Target, a PH (Pleckstrin Homology) domain-containing protein from Paenibacillus: MDHIAVLPYYRIQREVTGLAQEIEMNARTMTLYSDRIVTKYREFLITEVFDMSFRRMGDEGGFFYLHTSTGVFPYMVEIDPEPFIRIFQQVSIARLK

Starting nanobody: EVQLVESGGRLVRTGGSLRLSCAASGYISEGDVIGWFRQAPGKEREVVAAIFVFIDISWYADSVKGRFTISRDNAKNTVYLQMNSLKPEDTAVYYCARAPPGSEDSTRPEFYDYWGQGTQVTVSS

Computed backbone of the complex, before any changes:
Amino acid sequence: MDHIAVLPYYRIQREVTGLAQEIEMNARTMTLYSDRIVTKYREFLITEVFDMSFRRMGDEGGFFYLHTSTGVFPYMVEIDPEPFIRIFQQVSIARLK
Amino acid sequence: EVQLVESGGRLVRTGGSLRLSCAASGYISEGDVIGWFRQAPGKEREVVAAIFVFIDISWYADSVKGRFTISRDNAKNTVYLQMNSLKPEDTAVYYCARAPPGSEDSTRPEFYDYWGQGTQVTVSS
């Protein structure tokens, strides 16, 4: 199974354990294949993802969004996702041919 | 900390319209997602619509697309759900909810960390 690109992303969660709240940062990976994008909780067919957008916060990271037929899925990234987005666009164009 | 209070639910006739309000106390950041969910008796809570504050876009479940509109008023820290062409199938308790930035899945209730108490909408045939 050959992946084409990966994008590390994070989820920040507020955990309630007993009488206290804790903030956890969970590192995860978004993986692009020729036919799908795989994340921790969902797989997306390339045909159901019609756009990716990014709002920069700070030097390179920020908020990354998958725009799909089933919803808009928000992620936090700490590296510039532009290389990943460009590869996705090429994969999407190739599938239309 | 965020507290959410829904209002506006009532009995309406099929084909009618209704506007729900979700008043937030506390800060809603630009990265937050505000969603509307509904739960009919005997069913699981399901997403109806969401507004993505940072990119100023809205998303709708297929069952309500074209009939419902989510919007917000920043001055009042309030999110609205305008419901038109109501059907008996829209009968449910409606909840607003908030998810923090980077929540990963805006369509599932377990990814939202603050919830209102709900407001009952009943659509008579």

The site lies mostly on the target's strands. Nanobody CDR2 meets the area around target Phe63, Tyr65 and Val72, while CDR3 reaches Phe73 and a group of tyrosines and arginines. Numbering is sequential along each chain, not by an antibody scheme. The structures and effects on binding are a prediction model's presumably sensible guesses, and none has been measured. Each mutation is made in the working design, the best nanobody so far.

## Design 1

What does Phe52→His do in CDR2, where the phenyl ring rests on target Val72 and Pro74?

Result: The design ranks far lower, with no reliable binding pose. This nonpolar patch probably suits phenylalanine better than a smaller, polar ring.

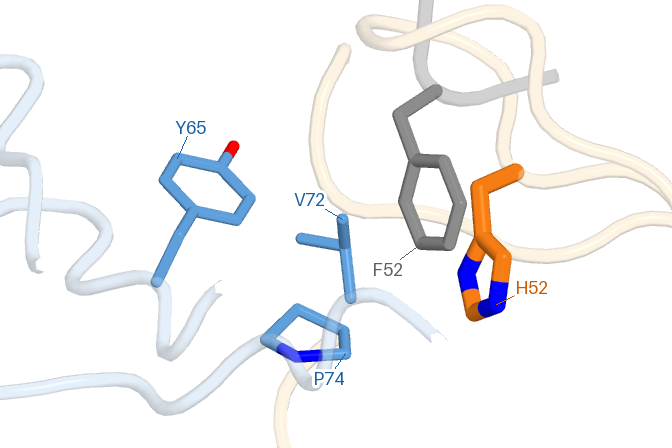
Phe52→His, with the old side chain in gray, the new in orange, and target Tyr65, Val72 and Pro74 in blue. These views use one predicted model apiece and draw its polar contacts as dashes; the text follows the consensus of the predictions, so the two can differ.

## Design 2

CDR3's Ser106 hydrogen-bonds to the backbone of target Val72. How does Ser106→Arg fare?

Result: It underperforms badly in silico, and its placement is uncertain. Arginine is likely too long to fit so near the target's backbone.

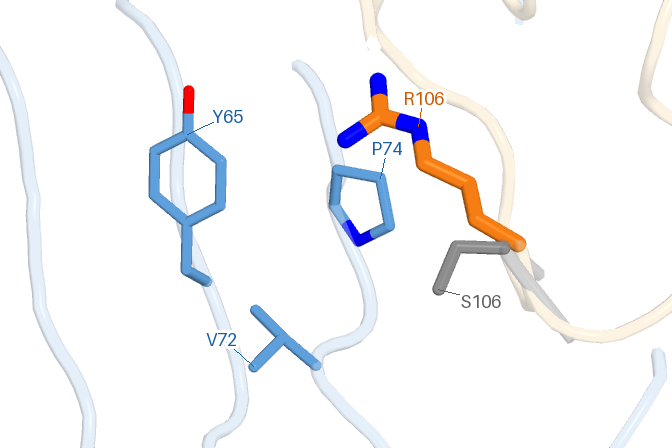
Ser106→Arg, overlaid on the working design's pose, with target Tyr65, Val72 and Pro74.

## Design 3

What if Phe111→Trp enlarges the CDR3 ring that lies against target Arg11 and Tyr41?

Result: By the model, binding is much less likely. No dependable pose emerges, perhaps because the indole is too bulky here.

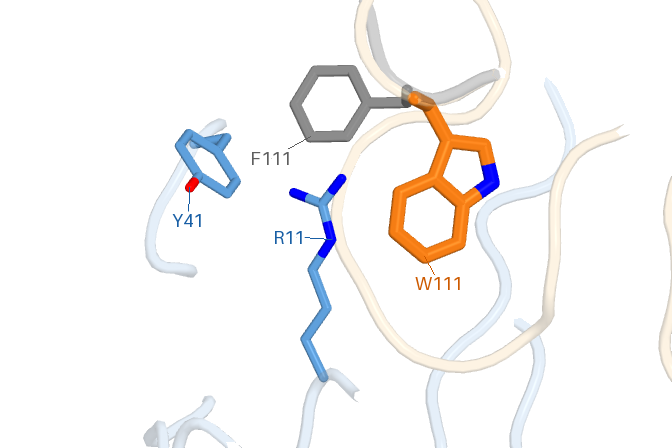
Phe111→Trp, overlaid on the working design's pose, with target Arg11 and Tyr41.

## Design 4

Ile57 in CDR2 only grazes target His67. What follows from Ile57→Lys?

Result: The modelled interaction gets much weaker, leaving the pose in doubt. So faint a contact hardly explains this, though added positive charge may be unwelcome at an arginine-rich site.

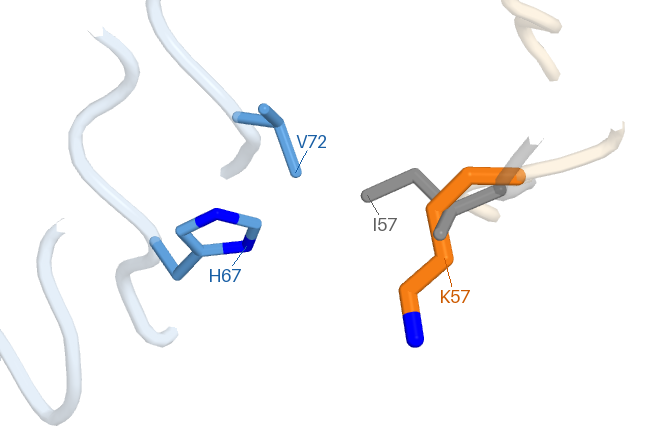
Ile57→Lys, superimposed on the working design's pose, near target His67 and Val72.

## Design 5

CDR3's Glu104 sits among target Tyr9, Arg11, Tyr41 and Tyr75, with a salt bridge to Arg28 and a backbone-to-backbone hydrogen bond to Pro74. What does Glu104→Trp do?

Result: It ranks far lower and cannot be placed with confidence. Lost charge pairing and added bulk may both contribute.

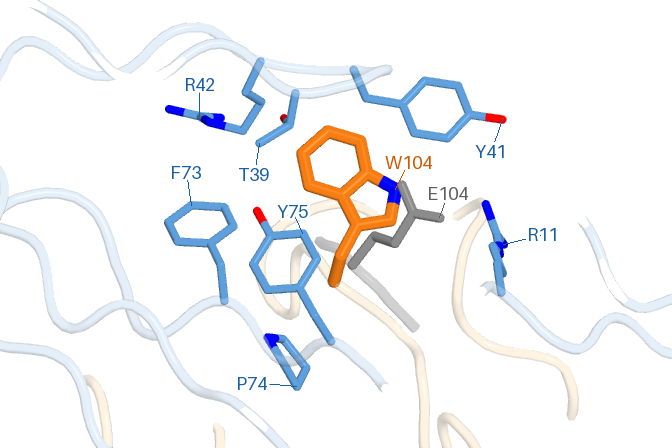
Glu104→Trp, overlaid on the working design's pose, among target Arg11, Tyr41, Pro74 and Tyr75.

## Design 6

CDR3's Gly102 lightly brushes target Tyr10, Arg11, Pro74, Tyr75 and Met76. What happens when Gly102→Glu adds a side chain?

Result: The design underperforms in silico and has no trustworthy pose. The loop may need glycine's small size or flexibility.

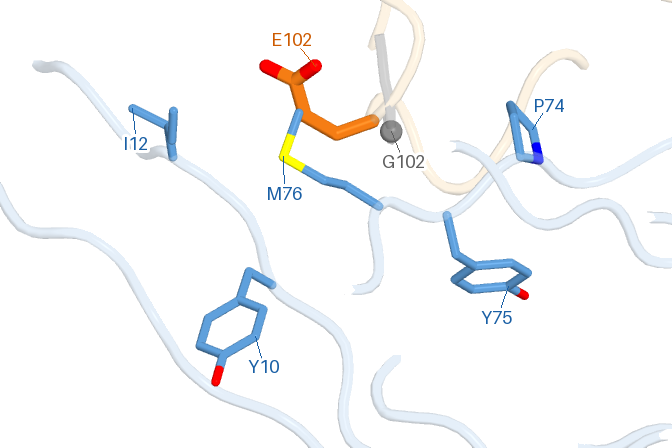
Gly102→Glu beside target Tyr10, Pro74, Tyr75 and Met76.

## Design 7

How about Glu104→Met, which puts a flexible, neutral chain in place of target Arg28's salt-bridge partner?

Result: The model finds it far less likely to bind and settles on no clear pose. Methionine is near glutamate in size, which points to the missing carboxylate as the cause.

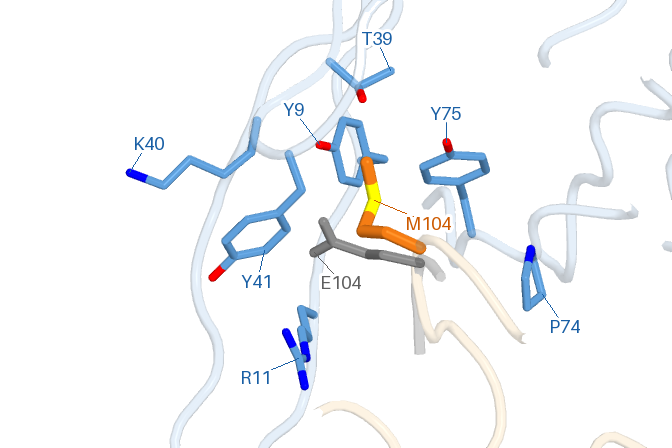
Glu104→Met, overlaid on the working design's pose, among target Tyr9, Arg11, Tyr41 and Tyr75.

## Design 8

Asp113 in CDR3 just reaches target Arg14. What comes of reversing its charge with Asp113→Lys?

Result: A large drop in rank follows, and the pose is unreliable. Lysine may repel target Arg14, which already has nanobody Arg98 close by.

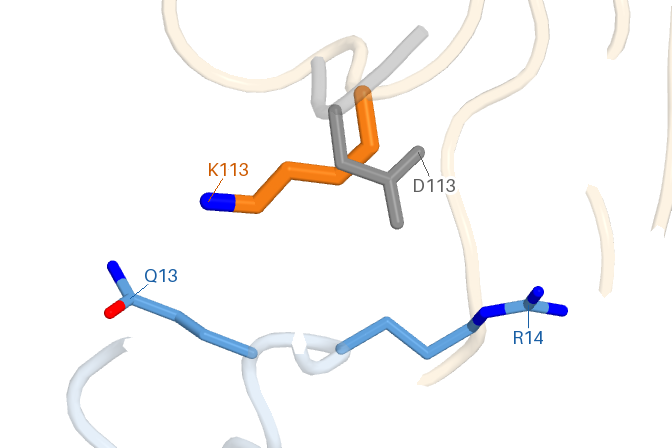
Asp113→Lys near target Gln13 and Arg14.

## Design 9

CDR3's Asp105 forms a salt bridge with target Arg42 and leans on Phe73. How does Asp105→Ile compare?

Result: The modelled interaction weakens sharply, with no convincing arrangement of the chains. A branched, nonpolar side chain probably makes a poor neighbour for the arginine.

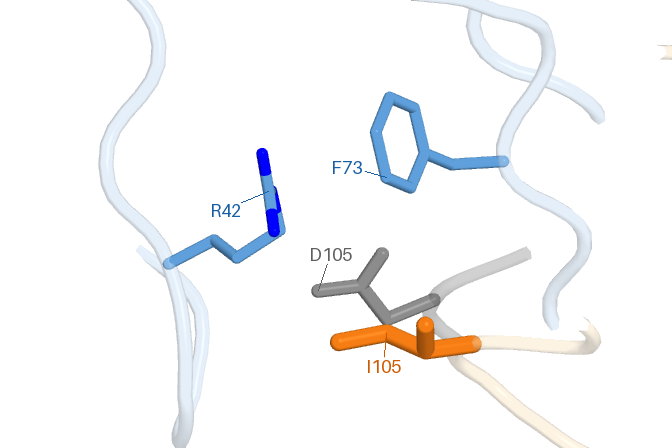
Asp105→Ile with target Arg42 and Phe73.

## Design 10

What if Phe111→Leu sets a smaller hydrophobic side chain where the ring meets target Arg11 and Tyr41?

Result: It ranks far lower, its pose unresolved. Taken with the tryptophan variant, this suggests that the spot prefers a flat ring of phenylalanine's size.

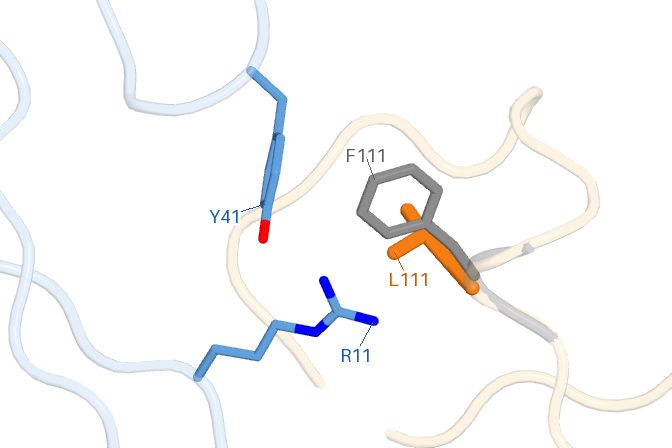
Phe111→Leu, superimposed on the working design's pose, with target Arg11 and Tyr41.

## Design 11

Glu104 pairs with target Arg28 amid several tyrosines. What is the effect of Glu104→Tyr, which offers a ring and a hydroxyl?

Result: In silico it underperforms by a wide margin, and no firm pose is found. Aromatic, flexible and polar replacements all lose, so the negative charge is probably what matters.

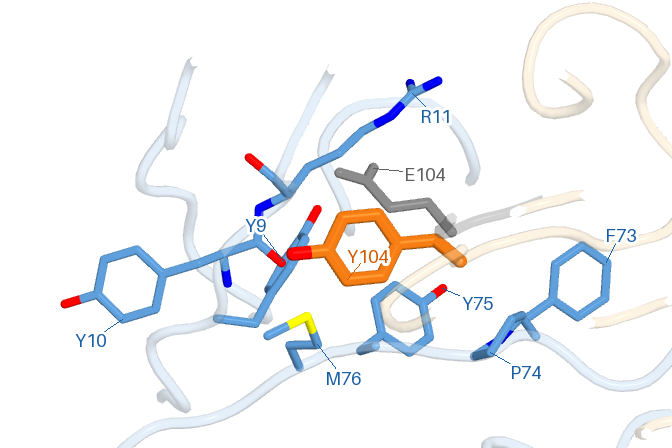
Glu104→Tyr, overlaid on the working design's pose, among target Tyr9, Arg11, Pro74 and Tyr75.

## Design 12

What happens when Asp113→Asn neutralizes the side chain that skims target Arg14?

Result: It outperforms the start in silico and becomes the working design. Asn113 has no lasting target contact, but in CDR2, Phe52 gains packing against target Tyr65 and Trp59 against Val72. The negative charge appears dispensable, though local contacts do not explain the gain.

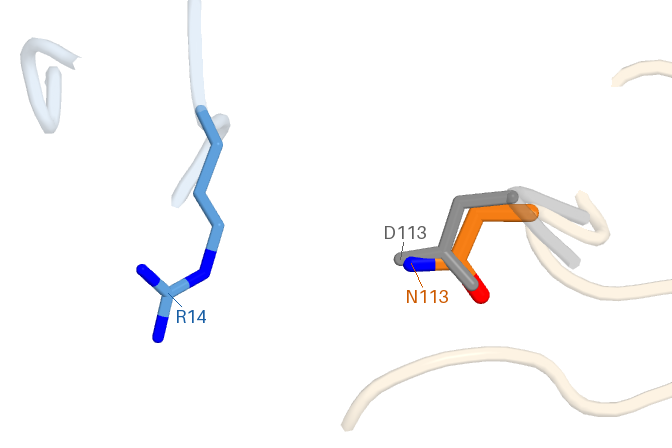
Asp113→Asn near target Arg14.

## Design 13

Ser106→Thr keeps a hydroxyl where serine bonds to target Val72's backbone, and adds a methyl group. How does it rank?

Result: Far below the working design, and without a credible pose. As with arginine, the likely trouble is lack of room.

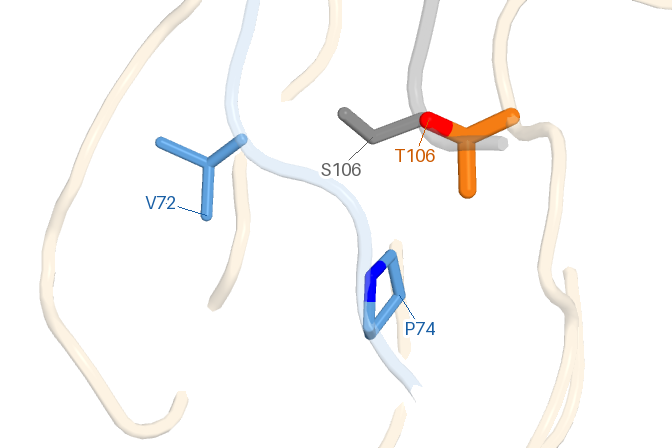
Ser106→Thr beside target Val72 and Pro74.

## Design 14

CDR2's Phe54 nestles against target Arg55, Met57 and Phe63. What does removing its ring by Phe54→Gly do?

Result: The modelled interaction gets weaker. Gly54 makes only glancing contact with target Arg55 and Tyr65. Nanobody Glu30 gains a salt bridge to Arg55, apparently too little to replace the ring's packing.

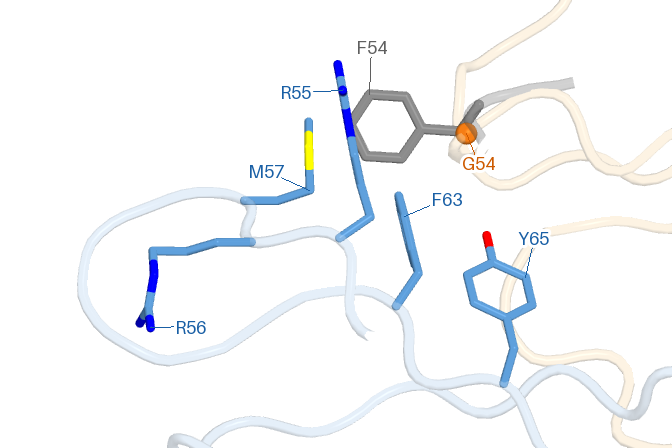
Phe54→Gly with target Arg55, Met57, Phe63 and Tyr65.

## Design 15

What about Ile57→Thr, a smaller, polar residue at the marginal contact with target His67?

Result: This design is more likely to bind, by the model, and the mutation joins Asn113 in the working design. Thr57 still only grazes His67, while nanobody Glu104 gains a salt bridge to target Arg11. A neutral, polar residue may suit this edge, but its link to the new bridge is unclear.

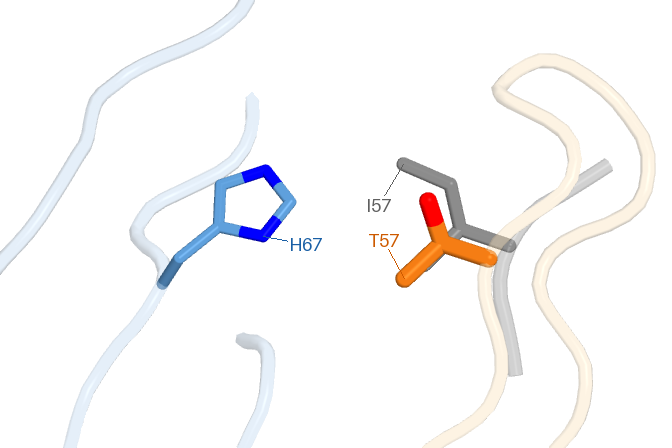
Ile57→Thr near target His67.

## Design 16

Ser58 in CDR2 has no consistent contact with the target. What does Ser58→Thr change?

Result: The design ranks higher, and the mutation is kept. Thr58 also makes no steady contact. Nanobody Asp32 now hydrogen-bonds to and packs against target Tyr65, while Phe54 loses touch with target Met57. The effect is presumably indirect, perhaps because threonine favors an extended backbone.

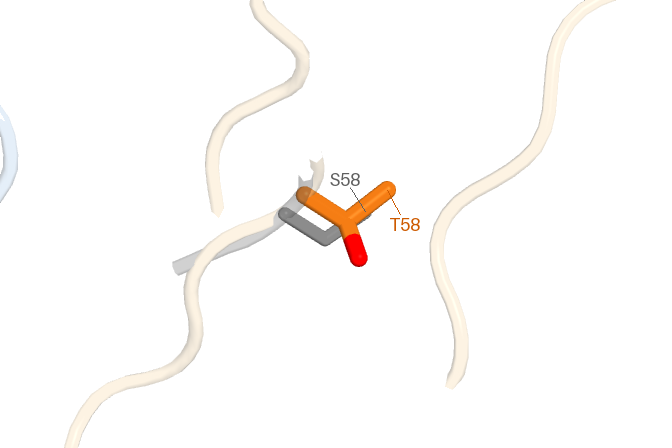
Ser58→Thr, with no target residue close enough to be drawn.

## The overall best

The best design carries Ile57→Thr/Ser58→Thr/Asp113→Asn. It ranks far higher than the start, and its interface is predicted with confidence.

Its sequence: EVQLVESGGRLVRTGGSLRLSCAASGYISEGDVIGWFRQAPGKEREVVAAIFVFIDTTWYADSVKGRFTISRDNAKNTVYLQMNSLKPEDTAVYYCARAPPGSEDSTRPEFYNYWGQGTQVTVSS

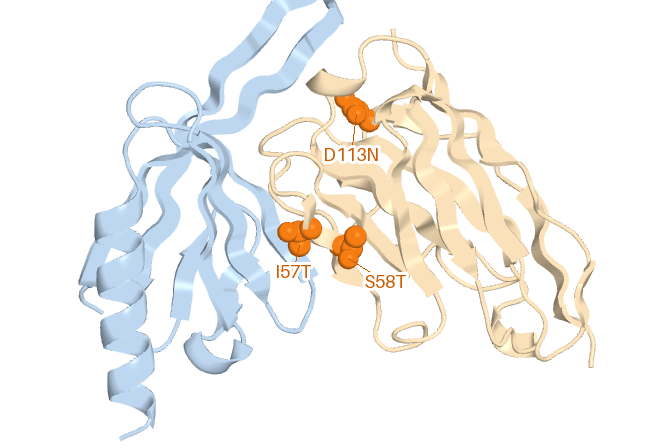
The whole final complex, with the target in pale blue, the nanobody in pale orange and the side chains of Ile57→Thr/Ser58→Thr/Asp113→Asn as orange spheres.

## What does this target want from a binder?

In CDR3, the predictions favor glutamate at 104, pairing with target Arg11 and Arg28 and hydrogen-bonding to Tyr9. They favor serine at 106 against the backbone of target Val72, glycine at 102, and phenylalanine at 111 against target Arg11 and Tyr41. Aspartate is preferred to isoleucine at 105, beside target Phe73, although its salt bridge to Arg42 is absent from the final model.

In CDR2, they favor phenylalanine at 52, on target Tyr65 and Val72, and at 54, on target Phe63. Nanobody Ile55, Trp59, Pro101 and Thr107 add packing but are untested.

The predicted gains come from modest, uncharged substitutions at the fringe, at 57, 58 and 113. The changes to avoid, by the model, are lysine at 57 or 113, loss of the acid at 104, extra bulk at 102 or 106, and replacement of the phenyl rings at 52, 54 and 111.